# Designing an antibody against MKP1, round by round

The target is protein-tyrosine-phosphatase MKP1 from Arabidopsis thaliana.

Target sequence: ECSKVADHIYVGGDAVAKDKSILKNNGITHILNCVGFICPEYFKSDFCYRSLWLQDSPSEDITSILYDVFDYFEDVREQSGRIFVHCCQGVSRSTSLVIAYLMWREGQSFDDAFQYVKSARGIADPNMGFACQLLQCQKRVHA

Starting antibody Fv, numbered sequentially along each chain: VH: EVQLVESGGGLVQPGRSLRLSCTASGFTFSRAWMDWVRQAPGKGLEWVAEIRSSKDSYATYYAESVKGRFTISRDDSKSIVYLQMNSLRTEDTALYYCARLFYGEWYMDVWGKGTTVTVSS VL: DIQMTQSPSSVSASVGDRVTITCRASQSVSSYLNWYQQKPGKAPKLLIYYASNLQSGVPSRFSGSGSGTDFTLTISSLQPEDFASYFCQQGYSTPLTFGGGTKVEME

The two are predicted to dock like this:
């Protein structure tokens, strides 16, 4: 399922990532593939891709890449694009990045950003390590 | 004023090479996606090639009819996009346009005036 | 590759006439359909993008409609500067493909 979680940000899993008609019907222009070691760039010439290599593990460090991800989300927004962010199931990795972005861009607490994302995508469930990391960096991203 | 100016066209024999240039001005060239489109005499438009921006690692894409023979490249410091055309065929005879592509809805909002390539014995 | 078929190939019309040009895609292109105007010896000029959006600076007498496979460009009241060729282009799938064109000429 392709979930709109912000004005220019959509989230889903691999099933959506490999369905061009769903992506095009939602006006997707950019794709952030969180699992480049598993999922290929299915439609390289039809979209603008970025790939990350994130494990869904509490020990995976996501804070080191957040500002690069924020810059990318902002570049897409400034160009009036729509970005589809995916991992395998659209549960932990992709939703964690969007939660972090809402914290940074909107000044939301982790809890408020998480509830906002979860209201749009009910299966959103960052792993405990990602949640802890976002809580720990909340003060820095609100600066 | 946003402007694209092509050059480098001419008459060449089949099997020879030619390099086209397109000089851009009036916009942030380094962030733009740039395409080549050709129009054979009395015919419609055919998309030829595309090069994306540095943020997209300068990814390149080609029409099947030119793949392996044509190479698109760019020099952001000079605001120029190039089309290197090798192993030219009579079917490559056309007016070649440089265009700026808007990737949101995949349209070309700025076009040059074109440069003519004639491939003939 | 998505084939784009335009009709008619030409139309003779007078100033003030309503002109309708159609474009059919061989498979659905959603709303990724753009229209261009091309005058003799000139480069194409974008008129309509994403099926129905008017490009900045294009007169409101131009309009576009359709989705999926069938699209229409309408000139509500033809002006002298509108005698030209018109091309559709799909932006749904690479390679980008163009219709064969429709020449609008003075009766």
């Amino acid at each position: 399922e392709c979930s709109k979680v912000a004005d220019h940000i959509y989230v889903g899993g691999d099933a959506v990532a490999k369905d061009k008609s769903i992506l095009k019907n939602n006006g997707i222009t950019h794709i952030l593939n969180c699992v480049g070691f598993i999922c290929p760039e299915y439609f390289k010439s039809d979209f603008c891709y970025r790939s990350l290599w994130l494990q869904d593990s509490p020990s995976e460090d996501i804070t080191s890449i957040l500002y690069d991800v924020f810059d990318y989300f902002e570049d897409v927004r400034e160009q009036s694009g729509r970005i589809f962010v995916h991992c395998c199931q659209g549960v932990s990795r992709s939703t964690s990045l969007v939660i972090a972005y809402l914290m940074w861009r909107e000044g939301q607490s982790f809890d408020d950003a998480f509830q906002y994302v979860k209201s749009a995508r009910g299966i959103a469930d960052p792993n405990m390590g990602f949640a802890c990391q976002l809580l720990q960096c909340q003060k820095r991203v609100h600066a | 004023e946003v402007q694209l100016v092509e050059s480098g066209g001419g008459l060449v024999q089949p099997g020879r090479s030619l390099r086209l240039s397109c000089t851009a001005s009036g916009f942030t060239f380094s962030r733009a996606w740039m395409d080549w489109v050709r129009q054979a005499p009395g015919k419609g438009l055919e998309w030829v090639a595309e090069i994306r921006s540095s943020k997209d690692s300068y990814a390149t894409y080609y029409a099947e009819s030119v793949k392996g023979r044509f190479t698109i490249s760019r020099d952001d410091s000079k605001s120029i996009v190039y089309l290197q055309m090798n192993s030219l065929r009579t079917e490559d005879t056309a007016l070649y346009y440089c265009a700026r592509l808007f990737y949101g809805e995949w349209y070309m909002d700025v076009w040059g005036k074109g440069t003519t390539v004639t491939v003939s014995s | 590759d998505i084939q784009m078929t335009q009709s008619p190939s030409s139309v003779s019309a007078s100033v003030g006439d309503r002109v309708t040009i159609t474009c059919r895609a061989s498979q659905s292109v959603s709303s990724y359909l753009n229209w261009y105007q091309q005058k003799p010896g000139k480069a194409p000029k974008l008129l309509i993008y994403y099926a129905s959006n008017l490009q900045s600076g294009v007169p409101s007498r131009f309009s576009g409609s359709g989705s999926g496979t069938d699209f229409t460009l309408t000139i509500s009241s033809l002006q002298p500067e509108d005698f030209a060729s018109y091309f559709c282009q799909q932006g749904y799938s690479t390679p980008l493909t163009f219709g064969g064109g429709t020449k609008v000429e003075m009766e």

Every effect reported here rests on a computer model's assessment of the interface, so structures and outcomes alike are predicted, not measured.

1. Should heavy F102Y go into the design? Result: optional; predicted binding seems unaffected. The phenylalanine in CDR-H3 only grazes target Q79, whereas tyrosine, with its extra hydroxyl, hydrogen-bonds to that residue's backbone. Elsewhere, light T94 gains a hydrogen bond to target S45, but heavy K55 loses its salt bridge with target D75 and its hydrogen bond to target R50. Gains and losses may cancel. The starting antibody remains the working design.

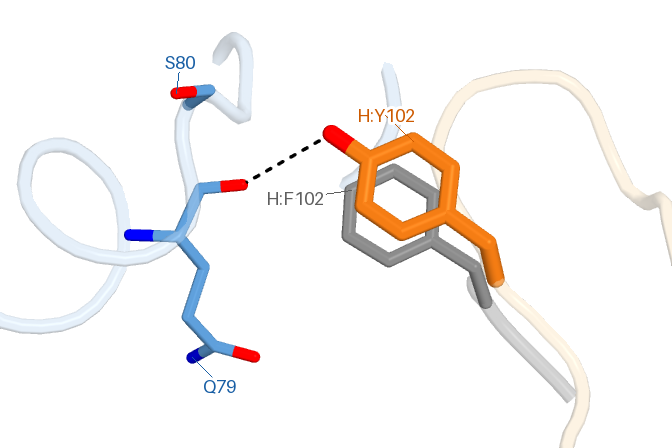
Heavy F102Y beside target Q79 and S80, with the old side chain in gray, the new one in orange and target residues in blue. The close-ups each come from a single predicted structure, whose polar contacts are dashed; the discussion ignores those that don't recur across predictions.

2. Is it true that light Y32W would leave binding unaffected? Result: no, predicted binding drops slightly. This CDR-L1 tyrosine lies against target K24 and hydrogen-bonds to its backbone. Tryptophan keeps both contacts and also reaches target G27 and T29. However, heavy Y103 loses its packing against T29, as does heavy K55 against target D75. The larger ring may take over surface that a neighbor already covers, so the swap is dropped.

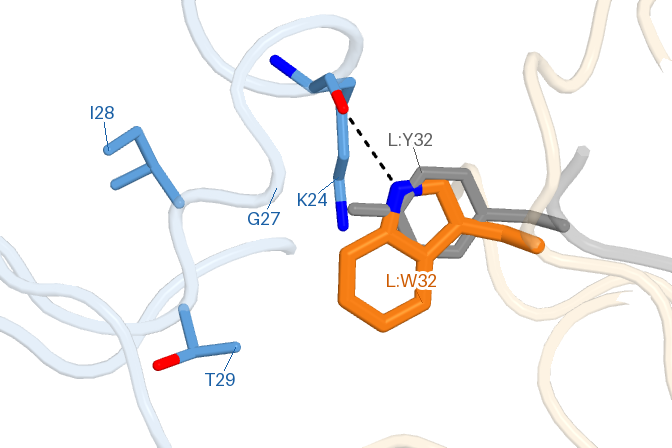
Light Y32W with target K24, G27, I28 and T29.

3. Is heavy R52S together with heavy G104L harmful or helpful? Result: harmful, by this prediction. Heavy R52, in CDR-H2, hydrogen-bonds to the backbone of target S45 and F47, while heavy G104, in CDR-H3, just brushes target T29. With both swaps, the antibody cannot be placed reliably, so its new contacts cannot be interpreted. Serine is probably too short to replace the arginine's bonds, but either swap could be responsible. Neither is kept.

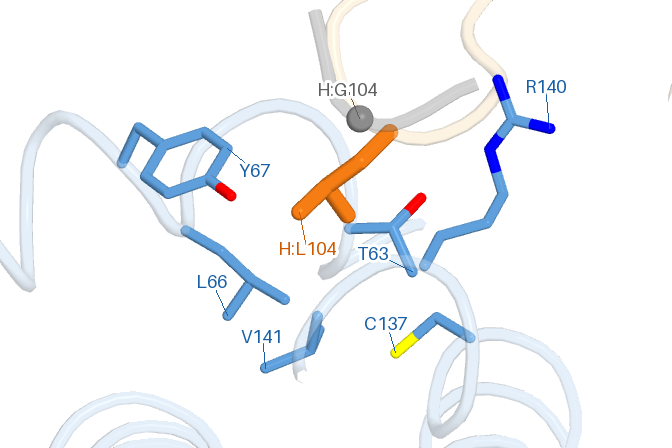
Heavy G104L, with the old binder laid onto the new pose, near target T63, L66, Y67, C137, R140 and V141.

4. Should heavy F102Y and heavy G104N go in together? Result: yes; they seem to boost predicted binding. Where glycine hardly meets target T29, asparagine rests against it and hydrogen-bonds to the backbone of target Q79 and S80. Heavy position 102 only skims Q79 before and after. Since F102Y alone changes little in round 1, the gain probably comes from placing a polar side chain at heavy 104, within reach of the target backbone. Both swaps enter the working design.

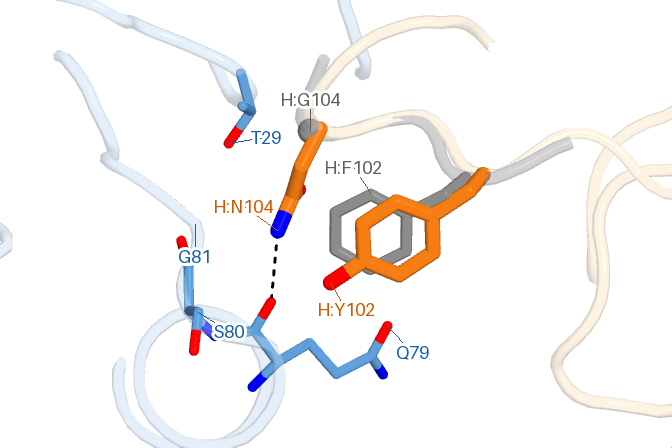
Heavy G104N and F102Y with target T29, Q79, S80 and G81.

5. Is it true that heavy D56E, L101Y and Y102F together would leave binding unaffected? Result: no, binding is expected to drop. Heavy 56, in CDR-H2, lies against target C48 as either acid. In CDR-H3, position 101 has no lasting target contact before or after, and 102 loses its faint touch on target Q79. Nearby, heavy W106 leaves target D46 for target K24 and T29. A bulkier residue at 101 might reshape the loop, though this round cannot separate the swaps. All three are discarded.

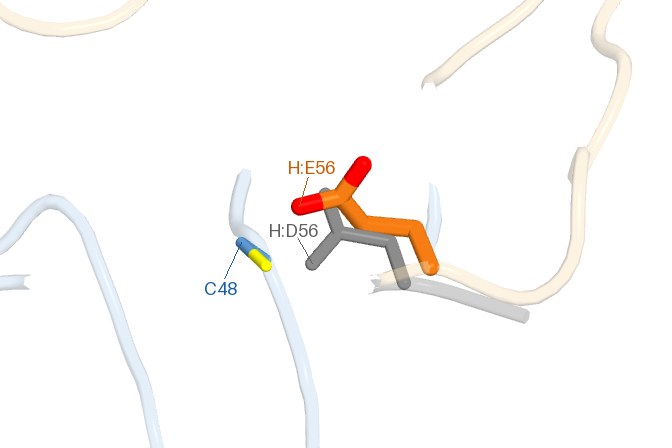
Heavy D56E beside target C48.

6. Is heavy N104H harmful or helpful? Result: neither, apparently; modelled binding is about the same. Histidine keeps the hydrogen bond to the backbone of target Q79. It gives up asparagine's contact with target T29 and leans on target S80 instead of bonding to it. Both side chains can donate hydrogen bonds, which may explain why either serves here. The working design keeps asparagine.

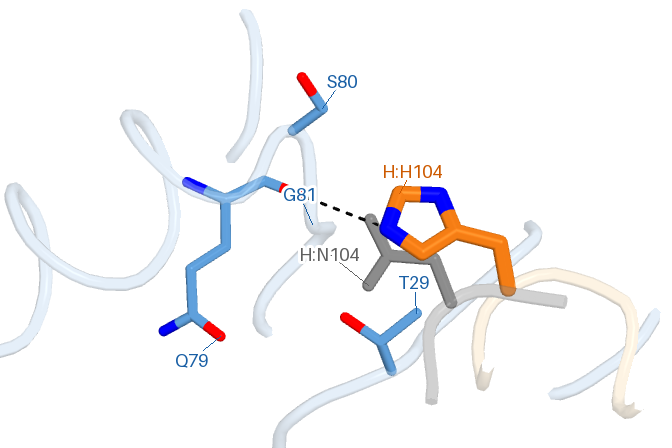
Heavy N104H with target T29, Q79, S80 and G81.

7. Should heavy Y102F, light V29I and light S31N be adopted? Result: optional; computed binding seems unchanged. Neither CDR-L1 position holds a steady contact with the target, whichever residue is present. Removing the hydroxyl at heavy 102 costs only a marginal touch on target Q79. Conservative swaps away from the main contacts plausibly have little to alter, and the working design stays as it is.

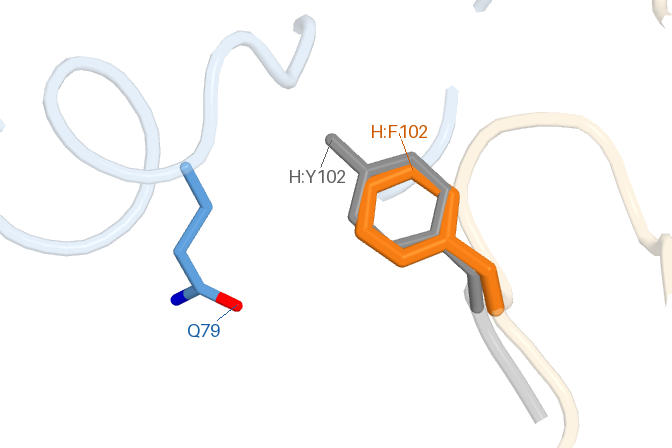
Heavy Y102F beside target Q79.

8. Is it true that heavy R52W would leave binding unaffected? Result: no, predicted binding falls. Arginine lies along target S45 and bonds to the backbone of S45 and F47. With tryptophan, no dependable binding arrangement emerges. Arginine's flexible stem carries several hydrogen-bond donors suited to backbone carbonyls, and a rigid indole probably cannot stand in for them. This also suggests that losing heavy R52 contributes to the drop in round 3. Arginine stays.

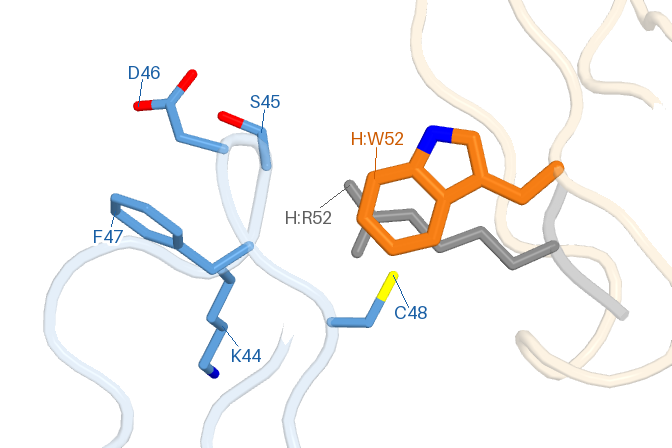
Heavy R52W with target K44, S45, D46, F47 and C48.

9. Is heavy D56E on its own harmful or helpful? Result: neither, as far as the prediction shows. The longer glutamate makes less contact with target C48, which heavy Y103 now reaches. Heavy R52 and Y61 lose bonds to the backbone of target F47 and K44, respectively, and the contacts do not explain why this costs so little. Aspartate is retained. Taken with round 7, this leaves heavy L101Y, or the combination, as the likelier cause of the drop in round 5.

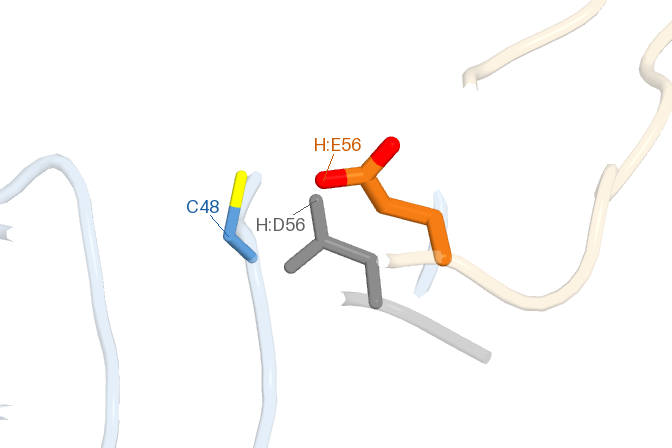
Heavy D56E next to target C48.

10. Should heavy Y61W and heavy N104H go into the design? Result: yes; they appear to strengthen modelled binding. Heavy 61 is a framework position that sits against target K44 and S45. Tryptophan keeps that packing but loses tyrosine's bond to the K44 backbone. Histidine at heavy 104 retains the asparagine's contacts with target T29, Q79 and S80 and adds packing against S80. Because N104H alone is neutral in round 6, the broader ring at 61 probably matters, by itself or in concert with histidine. Both join the working design.

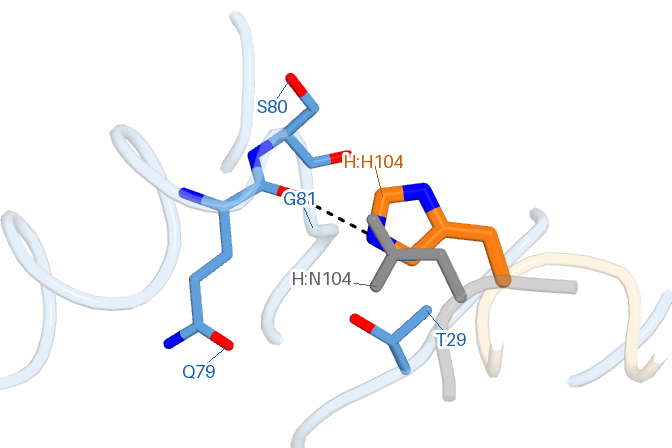
Heavy N104H among target T29, Q79, S80 and G81.

11. Is it true that heavy W106R would leave binding unaffected? Result: no, computed binding weakens. This CDR-H3 tryptophan rests against target D46. Arginine might seem a natural partner for that acid, yet it forms no salt bridge and only grazes target S45 and D46. Neighboring contacts shift too, with heavy H104 losing its bond to target Q79 and its packing against target S80. The ring's shape seems to count for more here than an opposite charge, and tryptophan stays.

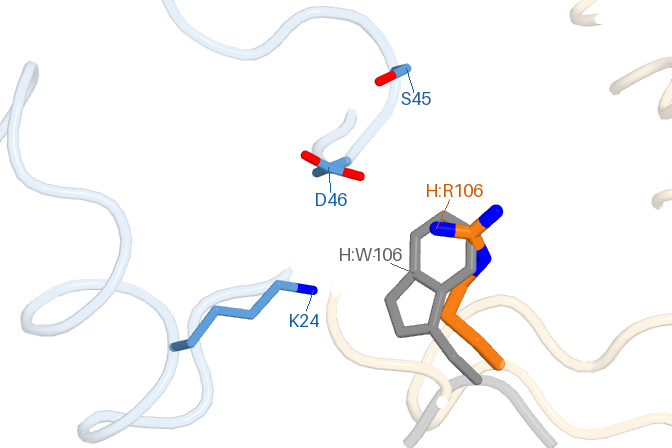
Heavy W106R with target K24, S45 and D46.

12. Are heavy D56E, S57Y and A59Y together harmful or helpful? Result: helpful, according to the prediction. In CDR-H2, the small serine and alanine make no lasting target contact. Tyrosine at heavy 57 hydrogen-bonds to target R50, and tyrosine at heavy 59 both lies against target K44 and bonds to it. Heavy 56 still meets target C48, and heavy R52 gains a bond to the K44 backbone. The tyrosines' reach and polar tips offer a plausible explanation, although neither is tested alone. All three swaps are carried forward.

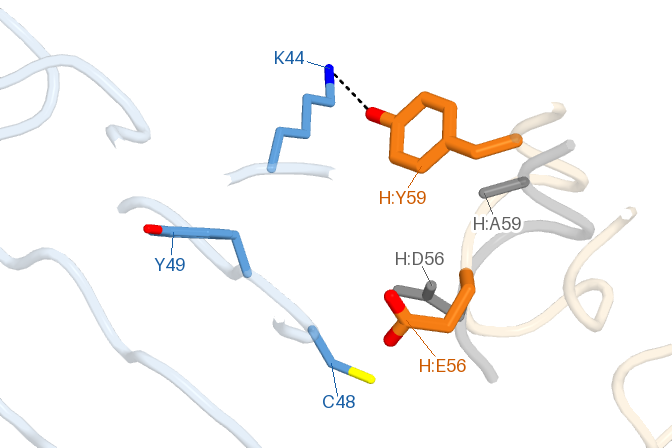
Heavy D56E and A59Y with target K44, C48 and Y49.

13. Should heavy Y102F go in by itself? Result: optional; predicted binding holds about level. Tyrosine only brushes target Q79, phenylalanine makes no steady contact, and the other contacts are unchanged. As in rounds 1 and 7, the hydroxyl seems dispensable. The working design keeps tyrosine.

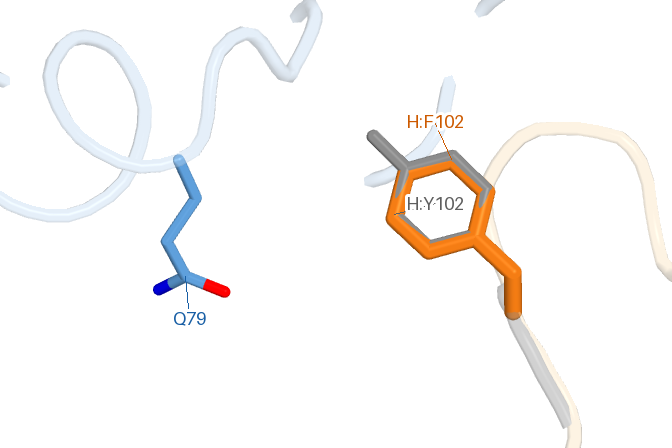
Heavy Y102F near target Q79.

14. Is it true that heavy A32S would leave binding unaffected? Result: yes, it is essentially unaffected in the prediction. Neither alanine nor serine at this CDR-H1 position engages the target steadily, so the added hydroxyl presumably has no partner there. Heavy H104 picks up contact with target G81 without evident benefit. The swap is not kept.

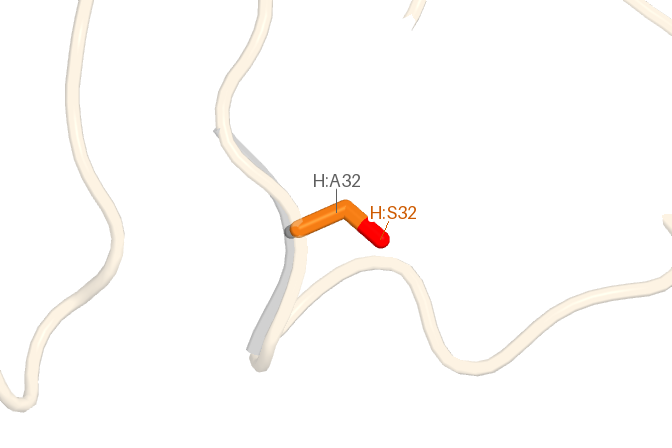
Heavy A32S, with no target residue close enough to be drawn.

The best design overall comes from round 12. It carries heavy D56E, S57Y, A59Y, Y61W, F102Y and G104H, with the light chain unchanged. Its predicted binding is far better than the starting antibody's, and its interface is modelled with confidence.

Final design: VH: EVQLVESGGGLVQPGRSLRLSCTASGFTFSRAWMDWVRQAPGKGLEWVAEIRSSKEYYYTWYAESVKGRFTISRDDSKSIVYLQMNSLRTEDTALYYCARLYYHEWYMDVWGKGTTVTVSS VL: DIQMTQSPSSVSASVGDRVTITCRASQSVSSYLNWYQQKPGKAPKLLIYYASNLQSGVPSRFSGSGSGTDFTLTISSLQPEDFASYFCQQGYSTPLTFGGGTKVEME

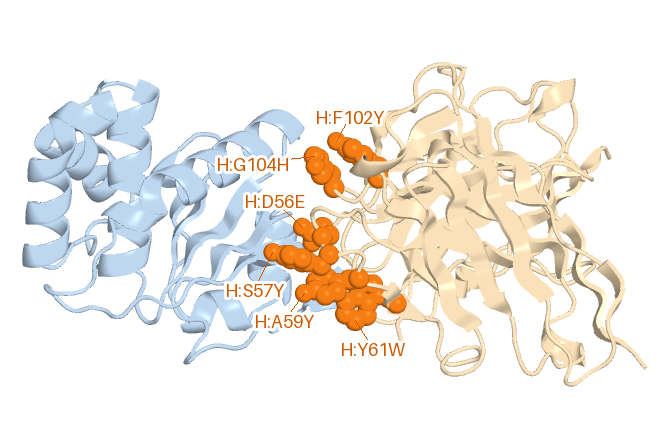
The final complex, with the target in pale blue, the antibody in pale orange and side chains that differ from the start as orange spheres.

What does MKP1 want from a binder? Along target K44 to R50, the predictions favor arginine at heavy 52 to bond with the backbone, accompanied by large aromatic side chains: tryptophans at heavy 61 and 106 and, introduced together, tyrosines at heavy 57 and 59. Near target T29, Q79 and S80, they favor a hydrogen-bond donor such as asparagine or histidine over glycine at heavy 104. Heavy 102 accepts phenylalanine or tyrosine, and heavy 56 either acid.

Other modelled contacts come from positions that are never varied, so their preferences remain open. Heavy W33 meets target C48, heavy K55 pairs with target D75, and heavy Y103 spans target T29, H30, C48 and Q79. Light S30, Y32, Y92 and S93 cover target K20, K24 and N25, while light T94 bonds to target S45 and D46.

The predictions argue against trading heavy R52 for tryptophan or heavy W106 for arginine and, mildly, against enlarging light Y32. They also disfavor the combinations containing heavy R52S with G104L, or heavy L101Y, though no single swap in those can be blamed with certainty.